# A nanobody against a GNAT acetyltransferase, side chain by side chain

Our target was a GNAT superfamily N-acetyltransferase from Niveibacterium, or possibly one domain of it. The site took in the positively charged end of a helix, the loops around it, and a strand near the start of the chain.

Target sequence: MLHIRLMTPGDLDPVFDLQCRAHTPDYHESRAALASRFERGRQSCFVAELGHRAVAYLLAHPWAGPPPILHHALPKLVMPDHLFLHDLAVLPEARGAGAAAALISALEKHCRRAGFGEIRLVALVDAVSFWQRRGWKPLGGVTLDRSYGVGARLKTRAVGG

Starting nanobody: QVQLVESGGGLVQAGGSLRLSCAASGFTFSIFLMAWYRQAPGKEREWVAAIIPDLNIPRYADSVKGRFTISRDNAKNTVYLQMNSLKPEDTAVYYCNVTAANPDGYIKEYWGQGTQVTVSA

Predicted structure:
């Protein structure tokens, strides 16, 4: 049975390992980069479990302005006006169990409780259609840092009450 | 057991002020987002303000921005709502809210019993 819970500091090592299994090497971030996003988003990072085994995670944090640079630690001070969904990863063998949808739903509930009106993300070139199908729309007028790669798109989704 | 107890409500004239308090127990107060909601007679409960524990970032509904201030005191496990320049439209039962994770990681929503605020013209 799929179970969604808040990420804890003890999850950082398992999440780091899961990232390596779920993403291609160009998108393997350091433990420090992941930890900085977890610390900024202590209430908006989640783990999906099947039978006590972590099979997916979502990292999100409060943010303002253009998307942060990948691989770098977040800057110290931000006056946030939205949530930024940094990463959503599902192990290949766990795909199709609804983990992504459940993790996104948990983030949306938090977004409403925190009083933010939208969730932004950068869709990498091979994920643009995945996010479009889930209601994320293009957000223009922003130049993305080259760390996101060619073809990446900034997207946003409104979160209503 | 998680418990939220609101206090500080009452009757006040328009333009006046009230300070609401919510005493919390039964969870690790300092690491969870605390929020205030309100419900006027015949209306749905609406979000008013929240305070995000990282950097104690406050968020407000547009209808109260500039008039209300949310704050928290981690030593007293208490969240506050300072309400200034009150209007008759602010009349409602005000509720304290937390969504907290138990040690097993289960996320559960908790509500206080509410405190009545009545603003007379």
């Amino acid at each position: 049975m799929l179970h969604i819970r808040l990420m804890t500091p003890g999850d950082l090592d398992p999440v780091f390992d899961l990232q390596c299994r779920a993403h291609t090497p160009d998108y393997h971030e350091s433990r420090a980069a992941l930890a900085s996003r977890f610390e900024r988003g202590r209430q908006s990072c989640f783990v999906a479990e099947l039978g006590h085994r972590a099979v997916a995670y979502l990292l999100a944090h409060p943010w303002a302005g253009p998307p942060p640079i990948l691989h770098h630690a977040l800057p110290k001070l931000v006056m946030p006006d939205h949530l930024f969904l940094h990463d959503l990863a599902v192990l290949p063998e766990a795909r199709g169990a609804g983990a992504a949808a459940a993790l996104i739903s948990a983030l949306e509930k938090h977004c409403r409780r925190a009083g933010f009106g939208e969730i932004r993300l950068v869709a990498l070139v091979d994920a643009v259609s995945f996010w479009q199908r889930r209601g994320w729309k293009p957000l223009g007028g922003v130049t993305l840092d080259r760390s996101y790669g060619v073809g990446a798109r900034l997207k946003t989704r409104a979160v209503g009450g | 057991q998680v418990q939220l107890v609101e206090s500080g409500g009452g009757l006040v004239q328009a333009g006046g002020s009230l300070r609401l308090s919510c005493a919390a127990s039964g969870f690790t107060f300092s690491i969870f987002l605390m929020a205030w909601y309100r419900q006027a007679p015949g209306k749905e409960r609406e979000w008013v303000a929240a305070i995000i524990p990282d950097l104690n970032i406050p968020r407000y509904a547009d209808s109260v921005k500039g008039r209300f201030t949310i704050s928290r005191d981690n030593a007293k496990n208490t969240v506050y709502l300072q309400m200034n320049s009150l209007k008759p439209e602010d009349t409602a039962v005000y509720y304290c809210n937390v969504t907290a994770a138990n040690p097993d990681g289960y996320i559960k929503e908790y509500w206080g019993q509410g405190t009545q605020v009545t603003v007379s013209a």

Every structure here, like every gain, loss or lack of change, was estimated by computation rather than measured. Residues are numbered sequentially along each chain, not by an antibody scheme.

At the start, the binder's Leu33, Trp47, Ala50, Ile52, Arg59 and Thr99 gathered around the target's helix end, from Arg113 to Phe116. The binder's CDR1 and CDR2 loops also met target Gln43, while the tip of CDR3 lay along the strand. Each step changed the best design so far and was compared with it.

## Around the target's Gln43 and Arg113

The first step, Phe32→Tyr in CDR1, was predicted to be neutral. The phenylalanine had rested against target Leu6, whereas the tyrosine, with its added hydroxyl, leaned on target Gln43. It looked like an even trade, and the starting design stayed.

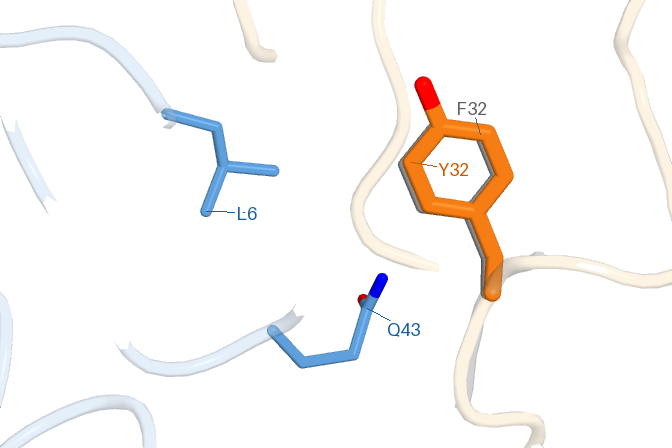
Phe32→Tyr is shown beside target Leu6 and Gln43, with the old side chain gray, the new one orange and the target's residues blue. These views use one predicted model apiece and draw its polar contacts as dashes; the description keeps to bonds found in a majority of the models.

With Arg59→Phe + Ala101→Val, the nanobody was far less likely to bind, by the model. In CDR2, Arg59 had hydrogen-bonded to the backbone of target Pro80 and Gly115 and lain against Ala114 and Phe116. In CDR3, Ala101 had only grazed target Leu6. The variant could not be placed reliably and was dropped. A rigid ring may have fitted poorly where a flexible chain had been, but the valine could also have been responsible.

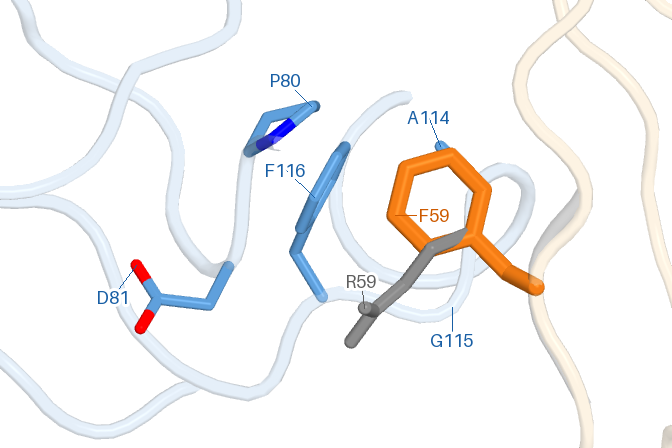
Arg59→Phe is laid onto the earlier design's pose, near target Pro80 and Ala114 to Phe116.

Next came Thr99→Asp + Lys108→Arg, both in CDR3, and this design was predicted to bind far better. Threonine's hydrogen bond to target Arg113 became a salt bridge from the aspartate, while position 108 had no lasting contact before or after. Nearby, binder Asn97 gained a hydrogen bond to the same arginine, and binder Glu109 a salt bridge to target Lys109. An acid facing a basic helix was the natural explanation, though the two replacements were not separated. Both were carried forward.

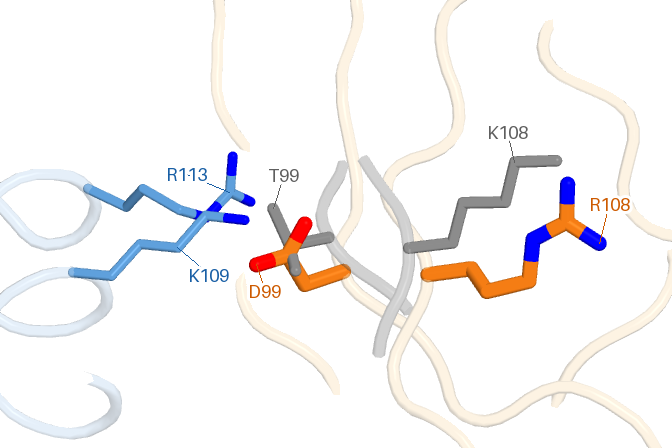
Thr99→Asp + Lys108→Arg are shown with target Lys109 and Arg113.

## From the rim to the helix end

Tyr106→Phe, at the tip of CDR3, was computed to be unfavorable. The tyrosine had brushed target His3 and Ile4, and the phenylalanine settled more firmly on His3, but binder Phe32 lost its contact with target Gln43. This edge may have preferred a polar group, although the contacts did not settle the matter. Tyrosine stayed.

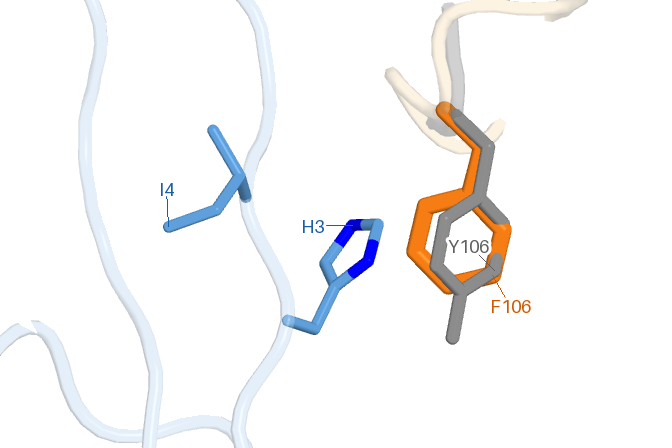
Tyr106→Phe is shown beside target His3 and Ile4.

Ile57→Gln in CDR2 was predicted to destabilize the complex. The isoleucine had sat on target Pro80, and the glutamine reached Met79 as well. Binder Arg59 gained a hydrogen bond to the backbone of target Pro80 but left Ala114, and binder Phe32 came away from target Gln43. A proline ring probably made a better partner for a hydrocarbon than for an amide, and the replacement was not kept.

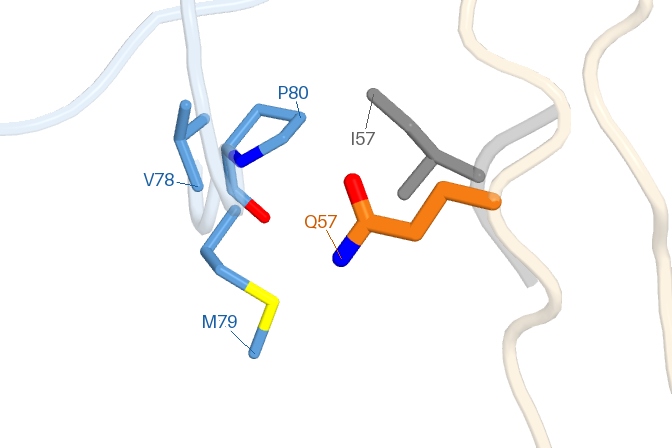
Ile57→Gln is shown with target Val78, Met79 and Pro80.

For Asp99→Ile, the prediction was strongly deleterious. Isoleucine lay against target Lys109 and Arg113 but could not form the aspartate's salt bridge. Elsewhere, binder Phe32 picked up target Leu6, and binder Ile107 lost target Phe46. A branched aliphatic side chain apparently offered the arginine too little in exchange. Since binder Arg108 was still present, this step showed that the aspartate mattered in its own right, and it remained.

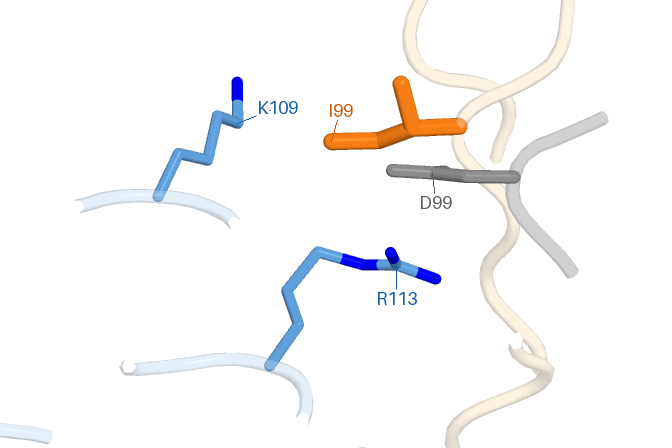
Asp99→Ile is shown facing target Lys109 and Arg113.

The pair Phe32→Leu + Arg59→Val was predicted to bind far worse. Phe32 had touched target Gln43, and Arg59 had stretched along target Ala114 to Phe116, bonding to the Gly115 backbone. No dependable arrangement emerged for the variant, which was set aside. Valine may have been too short to cover that stretch, though the loss of the ring at 32 could have contributed.

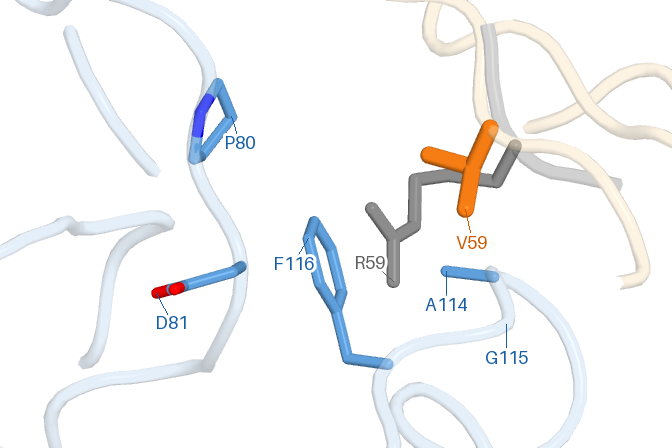
Arg59→Val is shown near target Pro80, Asp81 and Ala114 to Phe116.

Leu33→Asn in CDR1 was computed to be highly unfavorable. Leucine had pressed on target Ala114, whereas asparagine only skimmed Gln43, His110 and Ala114. The binder's Tyr37, Asn97 and Glu109 all made new contacts with target Arg113, yet these seemingly could not make up for losing the nonpolar cover over the alanine. Leucine was retained.

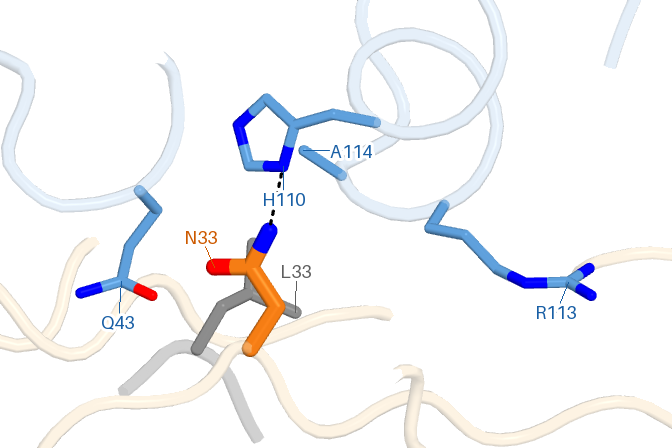
Leu33→Asn is shown among target Gln43, His110, Arg113 and Ala114.

## CDR2 and the base of CDR3

Pro53→Leu in CDR2 was predicted to stabilize the complex. The proline had rested on target Gln43, but the leucine made no persistent contact. Around it, binder Phe32 gained target Leu6, binder Ile52 gained target Gln43, and binder Ile57 gained target Pro62. In return, binder Ile31 lost its backbone hydrogen bond to target Gln43, binder Ile107 left target Phe46, and binder Asp99 kept only its salt bridge to target Arg113. The benefit was presumably indirect: without the proline's constraint, the loop may have settled differently. This became the best design so far.

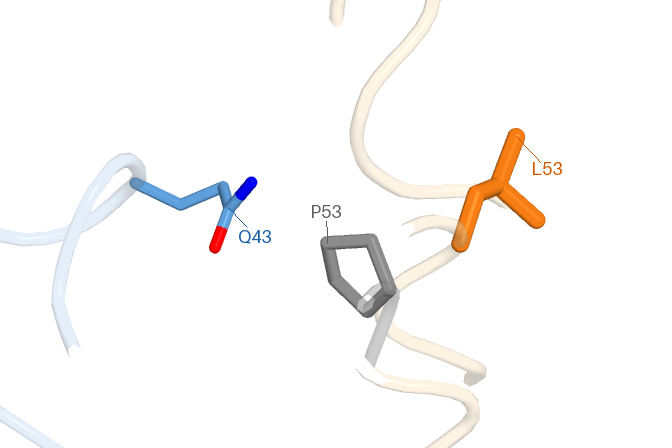
Pro53→Leu is shown beside target Gln43.

Leu55→Gly + Asp99→Ile made binding much less likely, by the model. In CDR2, Leu55 had made only glancing contact with target Arg40, Gln43 and Pro62, while Asp99 had held the salt bridge to target Arg113. The variant had no trustworthy pose and was discarded. Isoleucine at 99 had already been costly alone, which made it the likelier cause.

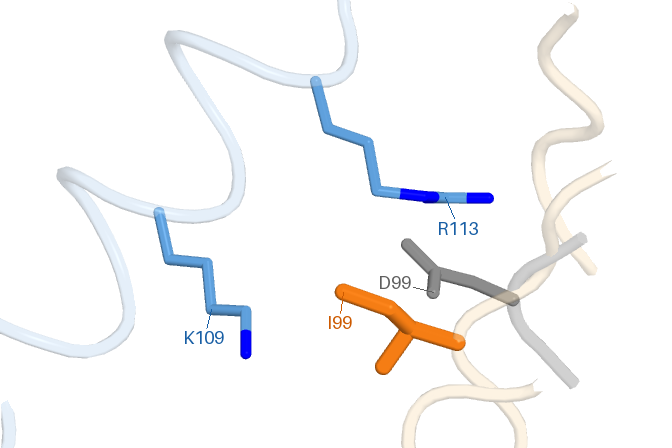
Asp99→Ile is shown with target Lys109 and Arg113.

At the base of CDR3, Asn97→Trp left predicted binding about the same. The asparagine's hydrogen bond to target Arg113 gave way to a ring lying against that residue, and binder Glu109 no longer packed there. Aromatic faces often pair well with arginine, so one interaction may have stood in for another. Asparagine stayed.

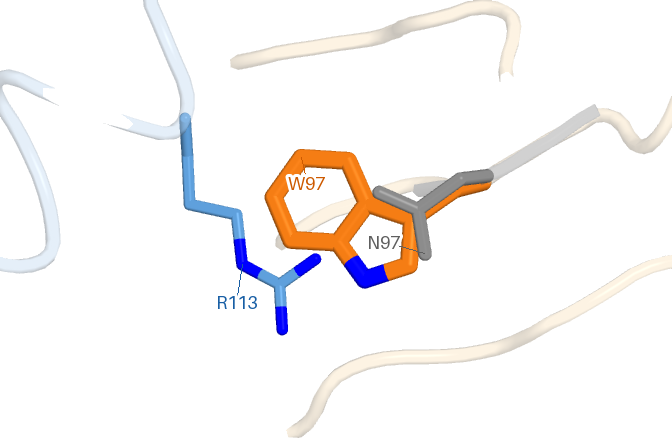
Asn97→Trp is shown next to target Arg113.

Ala50→Ile + Gly105→Ser was predicted to destabilize the complex severely. Ala50 in CDR2 had sat against target Ala114, and Gly105 in CDR3 had shared a backbone-to-backbone hydrogen bond with target Leu6. The model found no convincing placement for the variant, so both small residues were kept. Isoleucine might have crowded the helix end, or serine might have disturbed a backbone shape that glycine allowed.

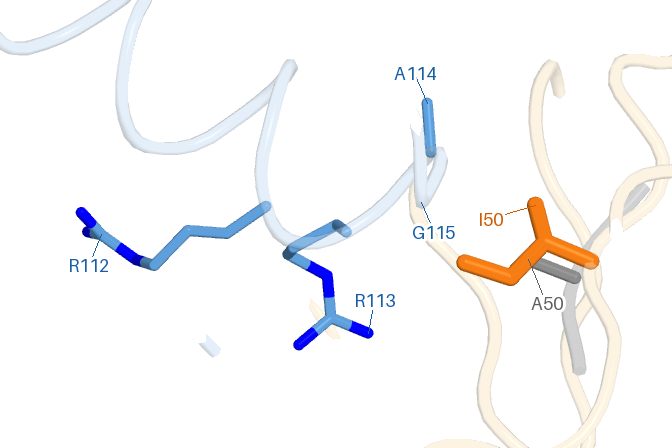
Ala50→Ile is shown with target Arg112, Arg113, Ala114 and Gly115.

## The target's Gly115 loop and His3 strand

The design carrying Arg59→Lys + Tyr106→Pro was predicted to bind much worse. Lysine kept the hydrogen bond to target Pro80 and still lay on Gly115 and Phe116, but lost the bond to Gly115 and the contact with Ala114. Proline gave up the tyrosine's contacts with target His3 and Arg5, and neighboring binder Gly105 lost its bond to target Leu6. Proline may have distorted the CDR3 tip, though either site could have contributed. Neither replacement was kept.

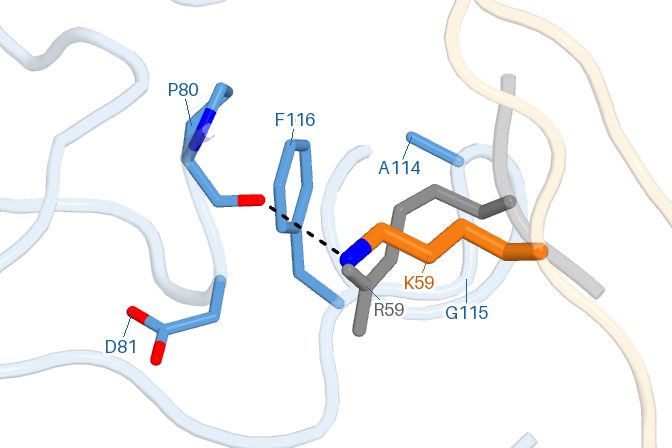
Arg59→Lys is shown near target Pro80 and Ala114 to Phe116.

At the same positions, Arg59→Met + Tyr106→Asn was computed to be neutral. Methionine made none of the arginine's hydrogen bonds but still covered target Ala114, Gly115 and Phe116. Asparagine exchanged the ring's packing for a hydrogen bond to target His3. Unless one replacement masked the other, a long, flexible chain covering that stretch mattered more at 59 than charge did. The best design so far was unchanged.

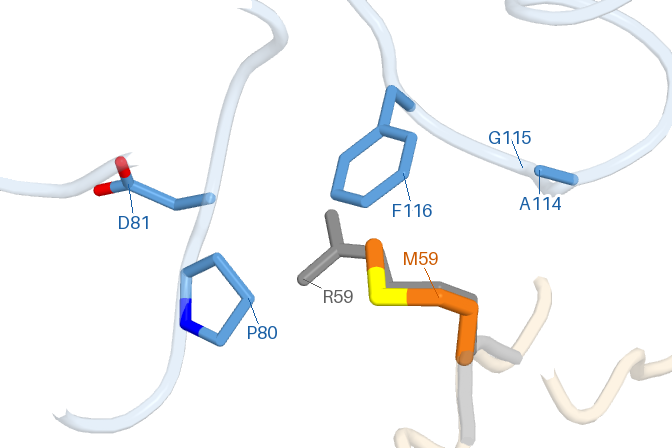
Arg59→Met is shown near target Pro80 and Ala114 to Phe116.

## Across the target's Leu6, Gln43 and Phe116

Phe32→Tyr + Leu55→Gly was predicted to be deleterious. Tyrosine stayed on target Leu6 and swapped packing on Gln43 for a backbone hydrogen bond, while glycine lost the leucine's light contacts. The pose shifted: binder Leu33 and Leu53 gained backbone hydrogen bonds to target Arg113 and Gln43, respectively, but binder Ile52 left target Gln43 and Ala114, and binder Ile57 left target Pro62. Tyrosine alone had been neutral, albeit in an earlier design, so a loop loosened by glycine was a plausible cause. The pair was dropped.

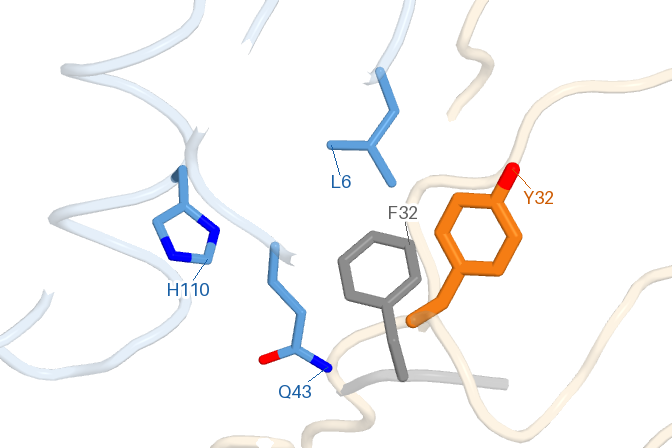
Phe32→Tyr is shown among target Leu6, Gln43 and His110.

With Phe32→His + Ala101→Phe, the nanobody was less likely to bind, by the model. Phe32 had spanned target Leu6 and Gln43, whereas the smaller, more polar histidine scarcely reached Gln43. The new ring at 101 lay on target Leu6, which alanine had only grazed, but that apparently did not compensate. Neither went forward.

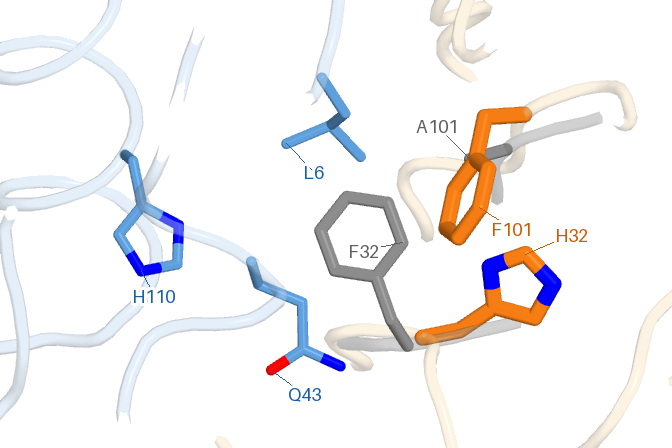
Phe32→His + Ala101→Phe are shown with target Leu6, Gln43 and His110.

Ile52→Leu + Asp99→Phe was predicted to bind about as well as the best design so far. In CDR2, leucine kept the isoleucine's contacts with target Gln43, Ala114 and Phe116. Phenylalanine packed against target Arg113 in place of the salt bridge, and binder Asn97 and Glu109 lost their bonds to that arginine. A flat ring may have partnered its guanidinium group in a way that isoleucine at 99 could not, although help from Leu52 could not be excluded. The pair was not adopted.

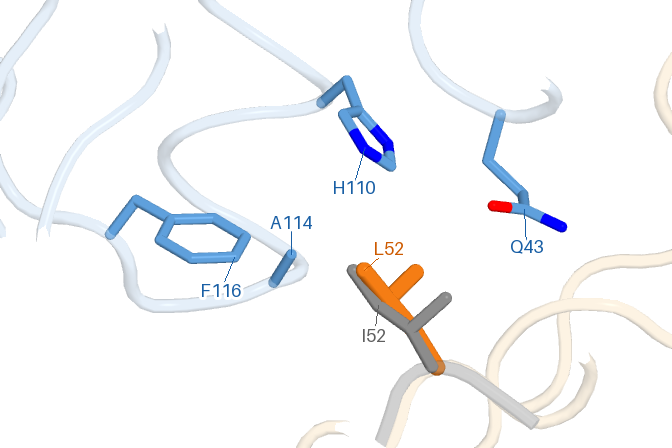
Ile52→Leu is shown among target Gln43, His110, Ala114 and Phe116.

For Ile57→Leu, the computed effect was neutral. Leucine held on to target Pro80 and Phe116 and let go of Pro62. Taken with the earlier glutamine, this suggested that nonpolar character counted for more here than exact shape. Isoleucine stayed.

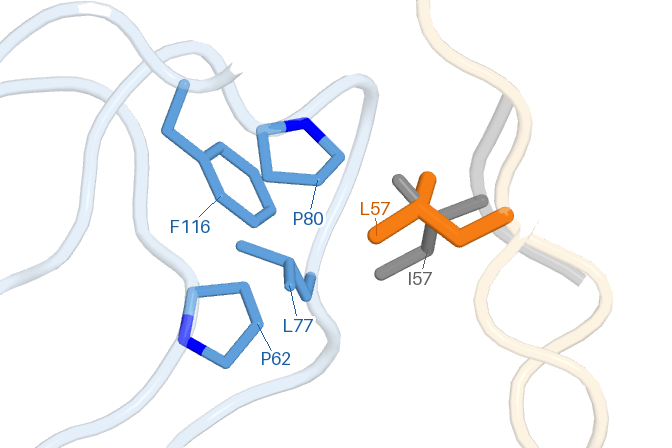
Ile57→Leu is shown with target Pro62, Leu77, Pro80 and Phe116.

## The whole interface

The best design overall carried Pro53→Leu + Thr99→Asp + Lys108→Arg. It was predicted to bind far better than the starting nanobody, and its interface was modelled with confidence.

Final nanobody: QVQLVESGGGLVQAGGSLRLSCAASGFTFSIFLMAWYRQAPGKEREWVAAIILDLNIPRYADSVKGRFTISRDNAKNTVYLQMNSLKPEDTAVYYCNVDAANPDGYIREYWGQGTQVTVSA

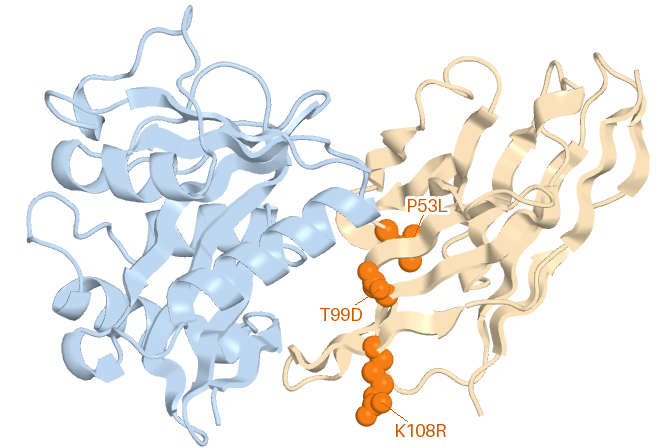
The whole final complex is shown with the target pale blue, the binder pale orange and the side chains that differ from the start as orange spheres.

So what did this target want from a binder? The predictions favored a good partner for target Arg113, here an aspartate at binder position 99 supported by Asn97 and Glu109. An aromatic ring at 97, or at 99 alongside Leu52, was tolerated without gain.

They also favored close, largely nonpolar cover from target Ala114 to Phe116 and across to Pro80. On the binder, that meant leucine at 33, isoleucine or leucine at 52 and 57 and, judging from paired replacements, a small residue at 50 and a long, flexible arginine or methionine at 59. Leucine was preferred to proline at 53, probably for the sake of loop shape. Toward the target's strand, the predictions leaned to phenylalanine or tyrosine at binder position 32, a polar group at 106, and an intact backbone bond from binder Gly105 to target Leu6.

The clearest things to avoid were isoleucine at 99, amides at 33 and 57, and phenylalanine at 106. Less certainly, since each came in a pair, the predictions argued against bulk at 50, glycine at 55, valine or phenylalanine at 59, and proline at 106.